# Side-chain swaps at an antibody interface with excisionase

The target is an excisionase from Burkholderiales, possibly a single domain of the protein. Its binding site is a largely helical surface with adjoining loops, and the binder is an antibody Fv.

Target sequence: MTNDQQYRWVKLSRHCEMTGDTPDAVHARRRKQQWTDGVQCKLGKDGNLYVNPEEWNKWVEGNQPETSHVRVA

Starting Fv: VH: QVQLVQSGAEVKKPGASVKVSCKASGYTFTNYVLHWVRQAPGQGLEWMGRINARNGITKYAPRLQDRVTMTRDTSTSTVYMELSSLRSEDTAVYYCARFVSSIPDYWGQGTTVTVSS VL: DVVMTQSPLSLPVTLGQPASISCKSSQSLLIGKGENYLNWFQQRPGQSPRRLIYEGSNRSSGVPDRFSGSGSGTDFTLKISRVEAEDVGVYYCMQWVTAPHTFGQGTRLEIK

In silico complex, binder last:
């Protein structure tokens, strides 16, 4: 995995088309503070929401941290 | 080029099950979800559900969730939709489809399932 | 579930004349300031559906420019500037902002 892949941001519509996530579910996670802007998603200057694919994969697999205190953003 | 090729027509009796296949080619199968949509004769389109081809996680329409099962086989790039406890109102054409906003959508040719009472 | 309501359900049109189809959703399809999660599909007789418009207003590749989509939030319109014989079929709007994804009832376009 390259650094480009680790930090790539994908437009919300594309994220949903690839994964089966839905825009409303992402919005709900943000509203409930389950996702943090700058970590799993961010609002672009173009007004579109973007999702980090690596952070999505971590979230889908559930939290199984090797240590309970490490969360790198 | 992207193709979605479905299995052939089926005739079933009420109470039976049907399993329709959808074989994908021309793209990386695990990169996109596949949807199932059906259409009863003379009626509109009904979304049945979708499956994430990479991890197998499904989401079904609530009306059907007790009777529908979707699976995939990554080695053959094939998605399956199984509908159990068939009723006459399940008579329809069943489509698999891939939707990607900025490029063409692709639909299977449709599979006619007839449930005769 | 998000209810999608189309009008009219039947649309007879003279060749060369414009056509307009309305689609209203029971909740907003706009997320943030960005995208409307609304597709328009065309189904010609005996064929699989195909997408005409994505995200409310963007034409899919290969769709003639006589088709246009407009609207935002809950109110959307599909327009055909000059109806041609090959435009006969049923037109559906579909929301994909949330599951279950839902279609309008369909609008049957016919040449009169």
């Amino acid at each position: 995995m390259t650094n480009d892949q680790q930090y790539r941001w994908v437009k919300l519509s594309r994220h949903c088309e690839m994964t089966g996530d839905t825009p409303d579910a992402v919005h709900a996670r943000r509203r409930k503070q389950q996702w943090t802007d700058g970590v799993q998603c961010k609002l672009g200057k173009d007004g579109n929401l973007y999702v980090n694919p690596e952070e999505w994969n971590k979230w889908v697999e559930g939290n199984q941290p090797e240590t309970s205190h490490v969360r790198v953003a | 080029q992207v193709q979605l090729v479905q299995s052939g027509a089926e005739v079933k009796k009420p109470g039976a099950s049907v399993k329709v296949s959808c074989k994908a080619s021309g793209y990386t199968f695990t990169n996109y979800v596949l949807h199932w949509v059906r259409q009863a004769p003379g009626q509109g389109l009904e979304w049945m559900g979708r499956i994430n081809a990479r991890n197998g996680i499904t989401k079904y329409a609530p009306r059907l969730q007790d009777r529908v099962t979707m699976t995939r086989d990554t080695s053959t790039s094939t998605v399956y939709m199984e509908l159990s406890s068939l009723r006459s109102e399940d008579t329809a054409v069943y489509y698999c489809a891939r939707f990607v906003s900025s490029i063409p959508d692709y639909w299977g040719q449709g599979t006619t399932v007839t449930v005769s009472s | 579930d998000v209810v999608m309501t189309q009008s009219p359900l039947s649309l007879p049109v003279t060749l060369g004349q414009p056509a307009s189809i309305s689609c209203k959703s029971s909740q907003s399809l706009l997320i943030g300031k960005g995208e409307n999660y609304l597709n328009w599909f065309q189904q010609r007789p005996g064929q699989s559906p195909r997408r005409l418009i994505y995200e409310g207003s963007n034409r899919s590749s290969g769709v003639p420019d006589r088709f246009s989509g407009s609207g935002s939030g809950t109110d959307f319109t599909l327009k055909i500037s000059r109806v041609e014989a090959e435009d006969v079929g049923v037109y559906y709007c579909m929301q994909w902002v949330t599951a279950p994804h839902t279609f309008g009832q369909g609008t049957r376009l016919e040449i009169k």

All binding effects described here are predictions from computed structures, not measurements. Numbering is sequential along each chain. Antibody residues are marked VH or VL, and unmarked residues belong to the target.

Initially, the VH loops engage Arg14 and the stretch from Glu17 to Gly20, while VL covers Lys11, Ser13, Glu17, Pro23 and Asp24. Each trial is compared with the parent sequence, the best design up to that point.

## Trial 1: VH I57F, S101Y, S102A; VL G34R

These swaps give a large predicted loss, with no reliable pose. In the parent sequence, the CDR-H3 residues VH Ser101 and VH Ser102 hydrogen-bond to Glu17 and Arg14, respectively. Replacing these small polar side chains may matter more than changing VH Ile57 and VL Gly34, which only graze the target.

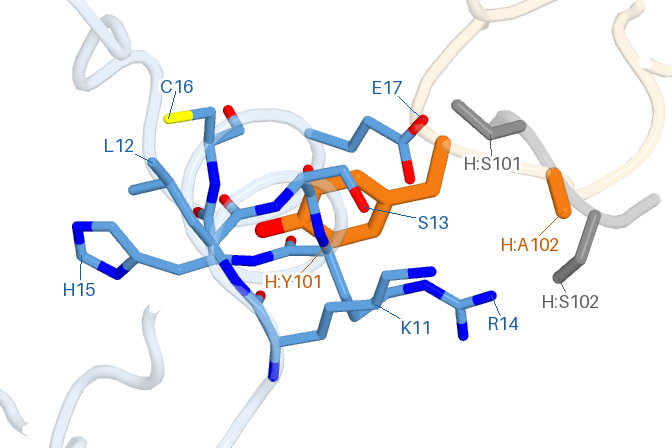
VH S101Y and S102A near Arg14 and Glu17, with old side chains gray, new ones orange and target residues blue. Here and below, any dashes link polar atoms that lie close in one sampled model; the description keeps to bonds found in a majority of the models.

## Trial 2: VH N31S, Y32W, V33K; VL Y37I

The variant is expected to be a much weaker binder, and its placement is uncertain. In the parent sequence, VH Tyr32 rests against Met18, VH Val33 against Thr19, and VL Tyr37 against Ser13 and Pro23. Larger CDR-H1 residues may crowd the site, while isoleucine may poorly replace the VL ring.

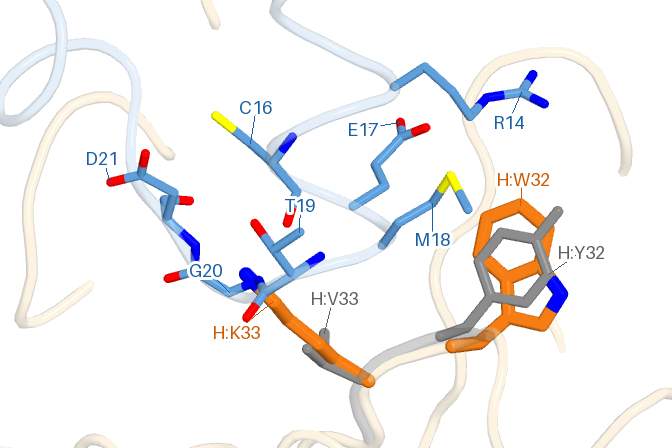
VH V33K and Y32W beside Glu17, Met18 and Thr19.

## Trial 3: VH V33F, S102F; VL G34H, Y37F

This design is far inferior by the score and has no dependable pose. VH Val33 lies close enough to Glu17 for their backbones to hydrogen-bond, so phenylalanine may not fit. The swaps also remove the VH Ser102 hydroxyl near Arg14, leaving the cause unresolved.

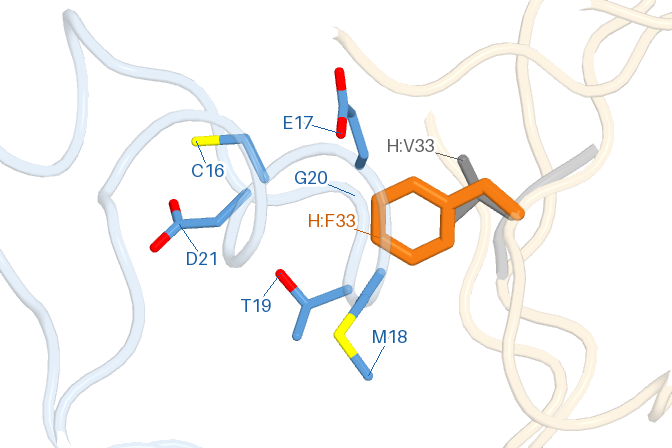
VH V33F beside Glu17, Met18 and Thr19.

## Trial 4: VH N52H; VL E35N

A large predicted loss follows, and the complex cannot be modeled confidently. In the parent sequence, VH Asn52 hydrogen-bonds to the Thr19 backbone, while VL Glu35 forms a salt bridge with Lys11 and bonds to Ser13. Either histidine's different geometry or the missing negative charge could be responsible.

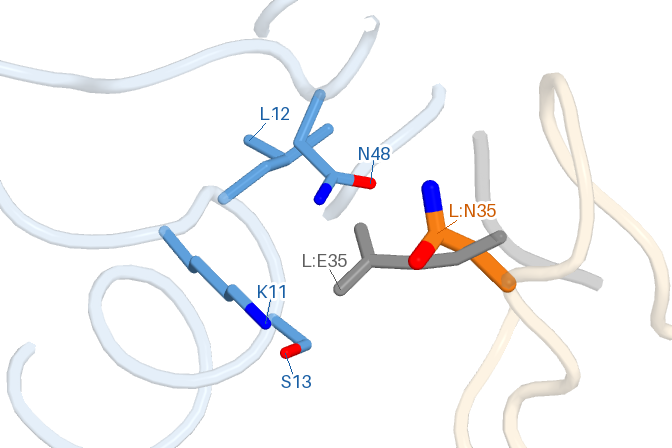
VL E35N near Lys11 and Ser13.

## Trial 5: VH V33I, S101N; VL E35N, Y37G

The result is a much poorer predicted binder, without a trustworthy pose. CDR-L1 gives up both its charge near Lys11 and its ring against Ser13 and Pro23. The VH swaps also enlarge residues bonded to Glu17, so either chain may contribute.

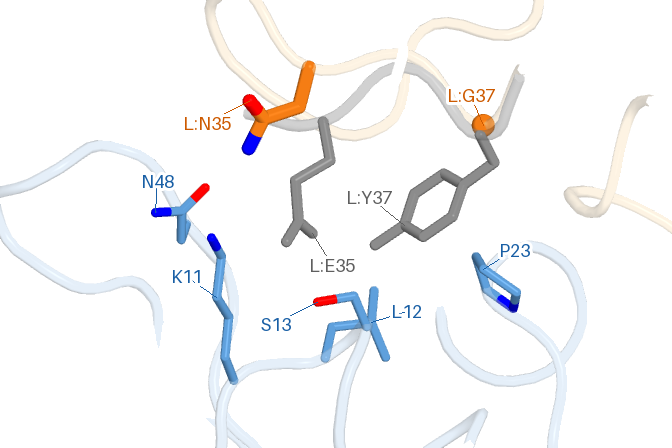
VL E35N and Y37G near Lys11, Ser13 and Pro23.

## Trial 6: VH N55Y, I57L, S102W; VL W96R

The variant is expected to be a stronger binder and becomes the parent sequence. In CDR-H2, VH Asn55 and VH Ile57 only brush Val60. VH Tyr55 instead lies against Trp56, Val60, Glu61 and Gln64, hydrogen-bonding to Asn57, Glu61 and, through its backbone, Gln64. VH Leu57 settles against Val60.

VH Trp102 exchanges a hydrogen bond to Arg14 for packing with Arg14 and Met18. VL Arg96 keeps contact with Glu17 but not Ser13. Tyrosine's ring and hydroxyl suit the partly nonpolar, partly polar helix around Val60 and plausibly contribute, although no swap is isolated.

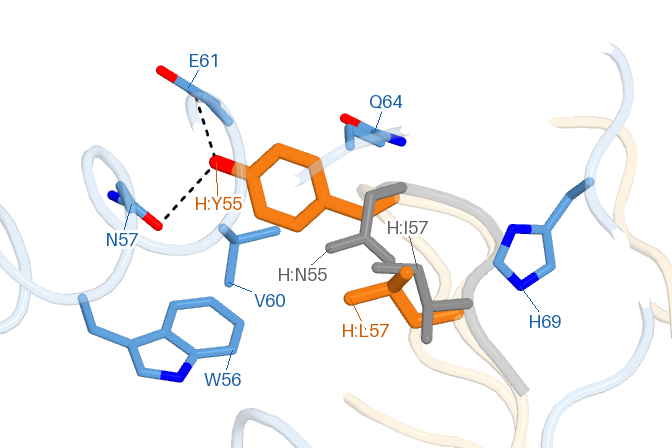
VH N55Y and I57L beside Trp56, Asn57, Val60 and Glu61.

## Trial 7: VH V33A, W102G; VL Y37F, V97L

Predicted binding is essentially unchanged, so the parent sequence stays. VH Ala33 retains the backbone bond to Met18 but sheds valine's packing, and VH Gly102 loses Arg14 and Met18. New contacts from VL Phe37 to Leu12 and VL Leu97 to Pro23 may compensate. The tryptophan appears dispensable in this combination.

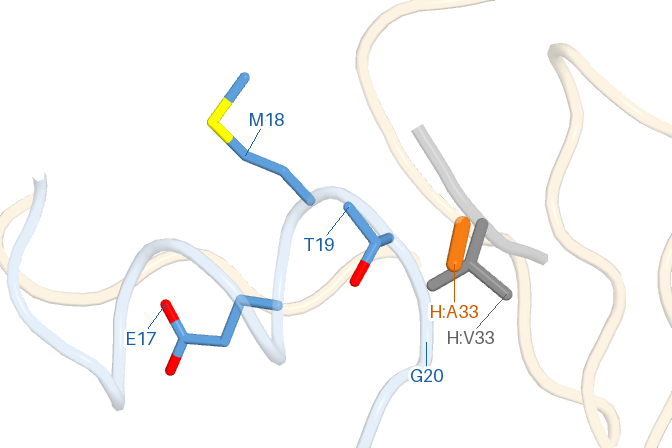
VH V33A near Met18, Thr19 and Gly20.

## Trial 8: VH N52F, Y55K, S101Y; VL E35N

This combination brings a large predicted loss and leaves the pose undetermined. Phenylalanine cannot reproduce the side-chain bond from VH Asn52 to Thr19, and lysine lacks the ring that VH Tyr55 sets against Val60. VH S101Y and VL E35N recur from earlier losses, but neither is tested alone.

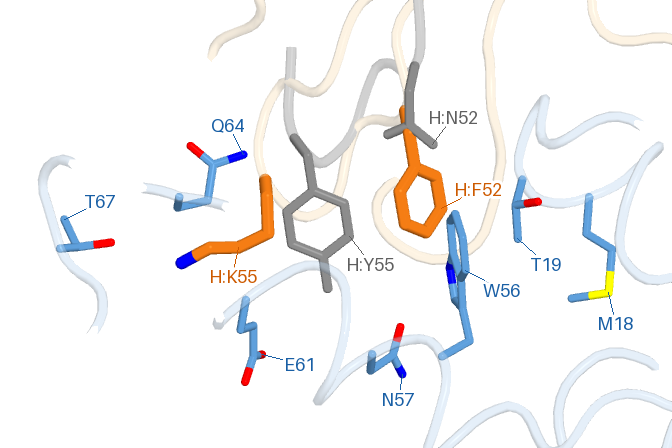
VH Y55K and N52F near Thr19, Asn57 and Glu61.

## Trial 9: VH Y55F, W102E; VL Y37F, V97L

The design is a poorer predicted binder. VH Phe55 still meets Val60 and Glu61 but loses tyrosine's hydrogen bonds, while VH Glu102 trades packing for a salt bridge with Arg14. The pose shifts, and VL Leu97 lacks the backbone bond to Asp24. Both VL swaps are tolerated in trial 7, which points tentatively to the VH pair.

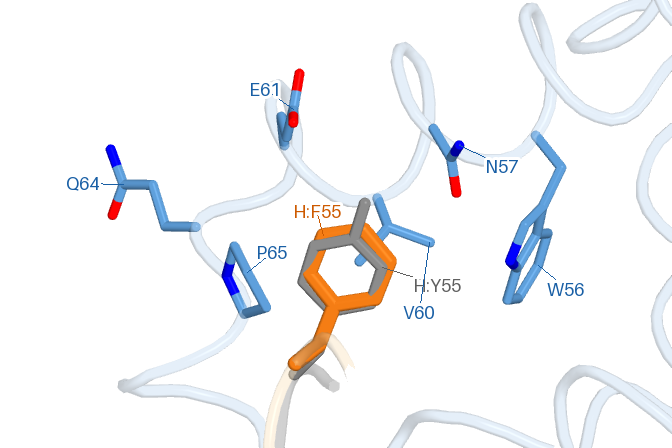
VH Y55F beside Asn57, Val60 and Glu61.

## Trial 10: VL Y37F, T98S

This pair yields a predicted gain and is carried forward. VL Phe37 gives up a hydrogen bond to the Ser13 backbone, keeps its packing with Ser13 and Pro23, and adds Leu12 and Cys16. VL Glu35 now bonds to that backbone, and VL Ile31 reaches Leu12. VL Ser98 contacts Asp24 as threonine does.

The largely nonpolar patch may prefer a ring without a hydroxyl. Other swaps could mask that benefit in trials 3, 7 and 9, or VL T98S could contribute here.

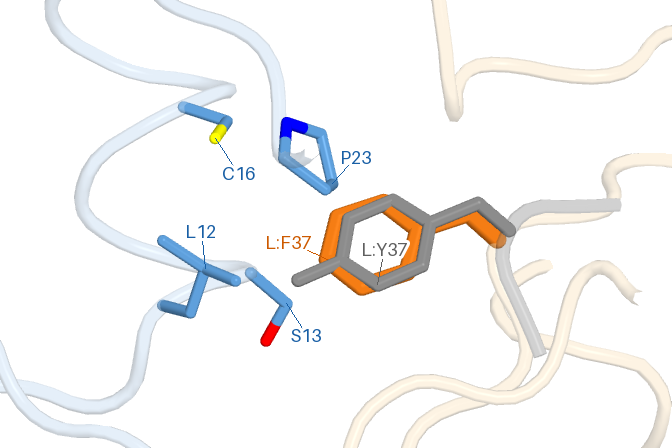
VL Y37F among Leu12, Ser13, Cys16 and Pro23.

## Trial 11: VH V33A, I103Y; VL I31Y, G34D

The variant is superior by the score and becomes the parent sequence. In CDR-L1, VL Tyr31 preserves packing with Leu12 and Pro23 while adding a hydrogen bond to Asp24. VL Asp34 supplements its backbone bond to Asn48 with a side-chain bond.

VH Ala33 trades packing for a backbone bond to Met18, and VH Tyr103, like the isoleucine it replaces, makes no persistent contact. Elsewhere, VL Gln27 bonds to Asp24 and VL Arg96 forms a salt bridge with Glu17. This richer polar network may explain the gain.

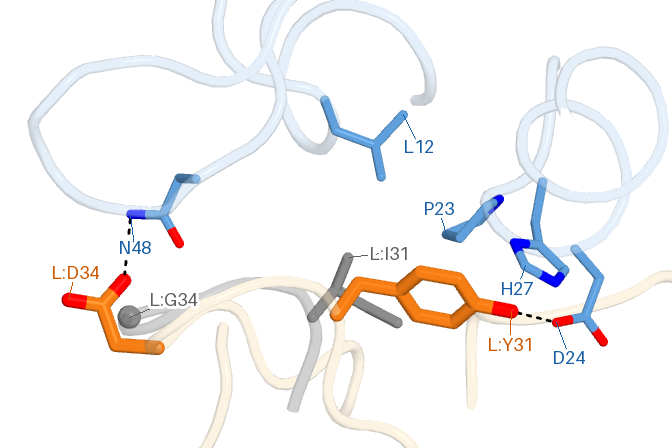
VL I31Y and G34D near Leu12, Pro23, Asp24 and Asn48.

## Trial 12: VH Y32S, L57V; VL D34G, F37I

These swaps are expected to make a much weaker binder. Each shrinks a side chain and leaves only glancing contact: VH Ser32 with Met18, VH Val57 with Val60, VL Gly34 with Asn48, and VL Ile37 with Ser13 and Pro23. The replacements probably lack the reach to fill the interface.

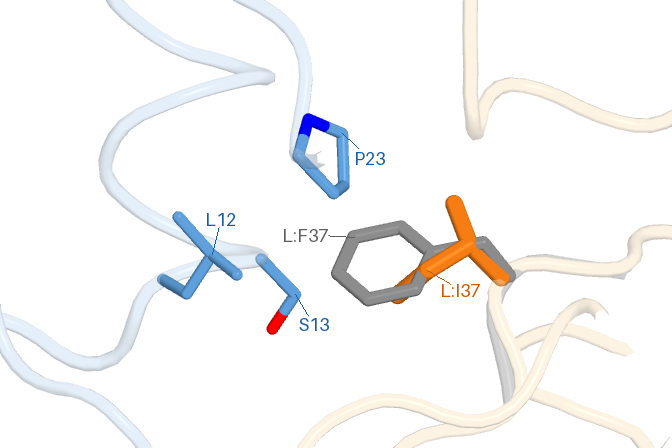
VL F37I beside Leu12, Ser13 and Pro23.

## Trial 13: VH K59M; VL G32Y

By the score, this pair is inferior to the parent sequence. Where glycine makes little contact, VL Tyr32 meets Leu12, Leu43, Asn48 and Leu49 and hydrogen-bonds to Arg30. VL Tyr31 loses Leu12, however, and VH Met59 only skims the target. The contacts do not readily explain the loss.

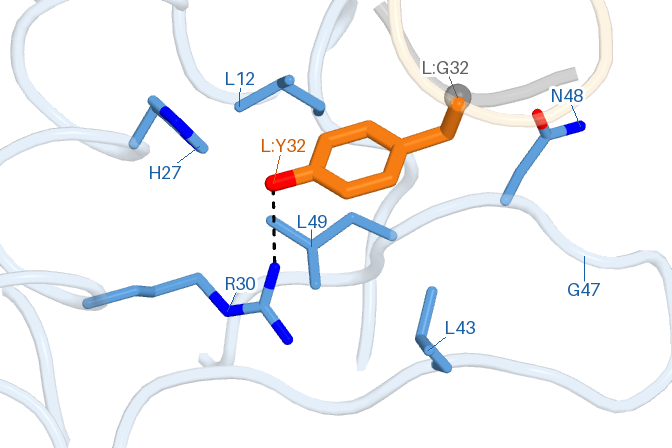
VL G32Y near Leu12, Arg30, Leu43 and Leu49.

## Trial 14: VH L57Y, T58Y, W102E; VL Y31L

The predicted loss is large. VL Leu31 keeps nonpolar contacts but loses the bond to Asp24. VH Glu102 pairs with Arg14 yet sits near the similarly charged Glu17, whose salt bridge with VL Arg96 disappears. Repulsion and lost polar contacts may outweigh the added packing of VH Tyr57 against Val70 and Val72.

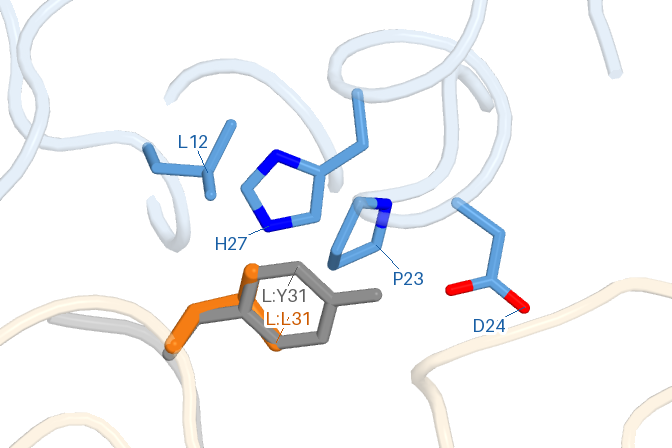
VL Y31L near Leu12, Pro23, Asp24 and His27.

## Trial 15: VH A33R, R50A, F99I; VL R96K

This variant is a far poorer predicted binder. VH Arg33 contacts Thr19 and Gly20 but loses the backbone bond to Met18, and VH Ala50 loses arginine's hold on Gly20. The pose moves, and VH Asn52 no longer bonds to Thr19. VL Lys96 preserves the Glu17 salt bridge, so disruption on the VH side is the likelier cause.

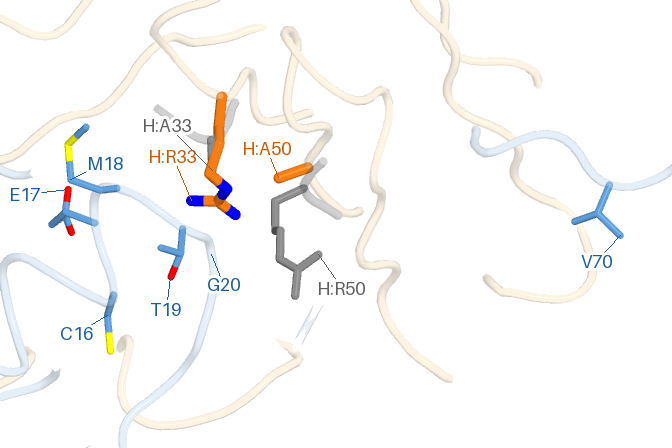
VH A33R and R50A beside Met18, Thr19 and Gly20.

## Trial 16: VH N31L, Y55L; VL D34L, S98K

A large predicted loss results. VH Leu55 retains only Val60 among tyrosine's partners, and neither VL Leu34 nor its neighbor VL Lys33 now bonds to Asn48. Contacts at VH 31 and VL 98 change little, although VL Gln27 loses Asp24. Replacing hydrogen-bonding side chains with leucine is a plausible cause.

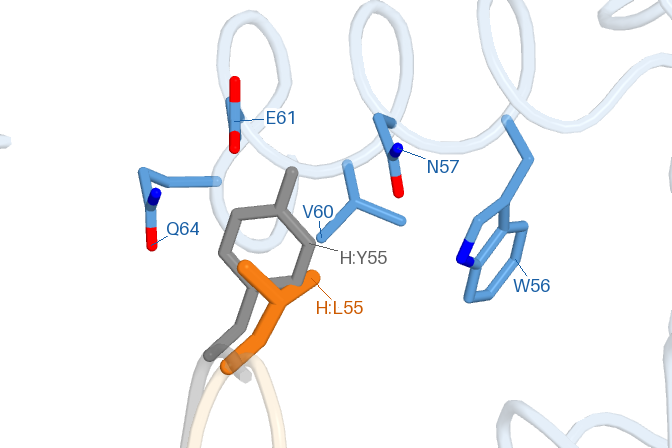
VH Y55L beside Asn57, Val60, Glu61 and Gln64.

## The resulting design

The best design comes from trial 11 and is expected to be a much stronger binder than the start, with a confidently modeled interface. It carries VH V33A, N55Y, I57L, S102W and I103Y, with VL I31Y, G34D, Y37F, W96R and T98S.

Final Fv: VH: QVQLVQSGAEVKKPGASVKVSCKASGYTFTNYALHWVRQAPGQGLEWMGRINARYGLTKYAPRLQDRVTMTRDTSTSTVYMELSSLRSEDTAVYYCARFVSWYPDYWGQGTTVTVSS VL: DVVMTQSPLSLPVTLGQPASISCKSSQSLLYGKDENFLNWFQQRPGQSPRRLIYEGSNRSSGVPDRFSGSGSGTDFTLKISRVEAEDVGVYYCMQRVSAPHTFGQGTRLEIK

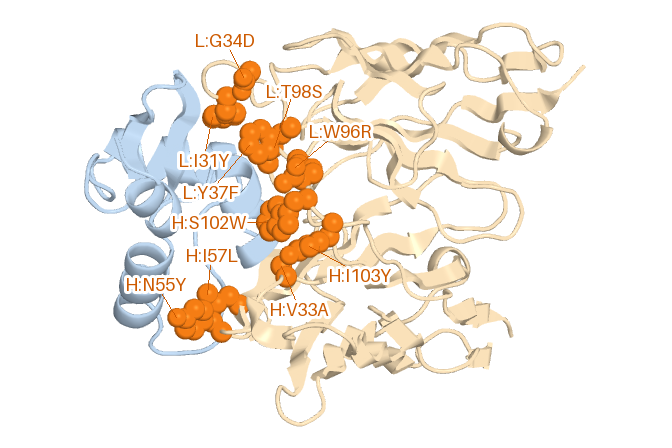
The final complex, with the target pale blue, the Fv pale orange and side chains changed from the start as orange spheres.

## What this target wants from a binder

Because the swaps come in groups, preferences at single positions are inferences. The predictions favor tyrosine where packing and hydrogen bonding are both available: VH 55 against Asn57, Val60 and Glu61, and VL 31 against Leu12, Pro23 and Asp24. They also favor phenylalanine at VL 37 over Leu12 and Pro23, leucine at VH 57 beside Val60, and keeping VH Tyr32 against Met18.

Around Glu17 to Gly20, the favored designs pair alanine or valine at VH 33 with hydrogen bonds from VH Arg50, VH Asn52 and VH Ser101. VL Asp34, VL Glu35 and VL Arg96 supply polar partners for Asn48, Ser13 and Glu17, respectively.

The predictions disfavor combinations that put bulk at VH 33 or VL 32, place an acid at VH 102, remove the ring at VH 55 or VL 37, or strip away these polar partners. Added contact alone does not ensure a better predicted binder.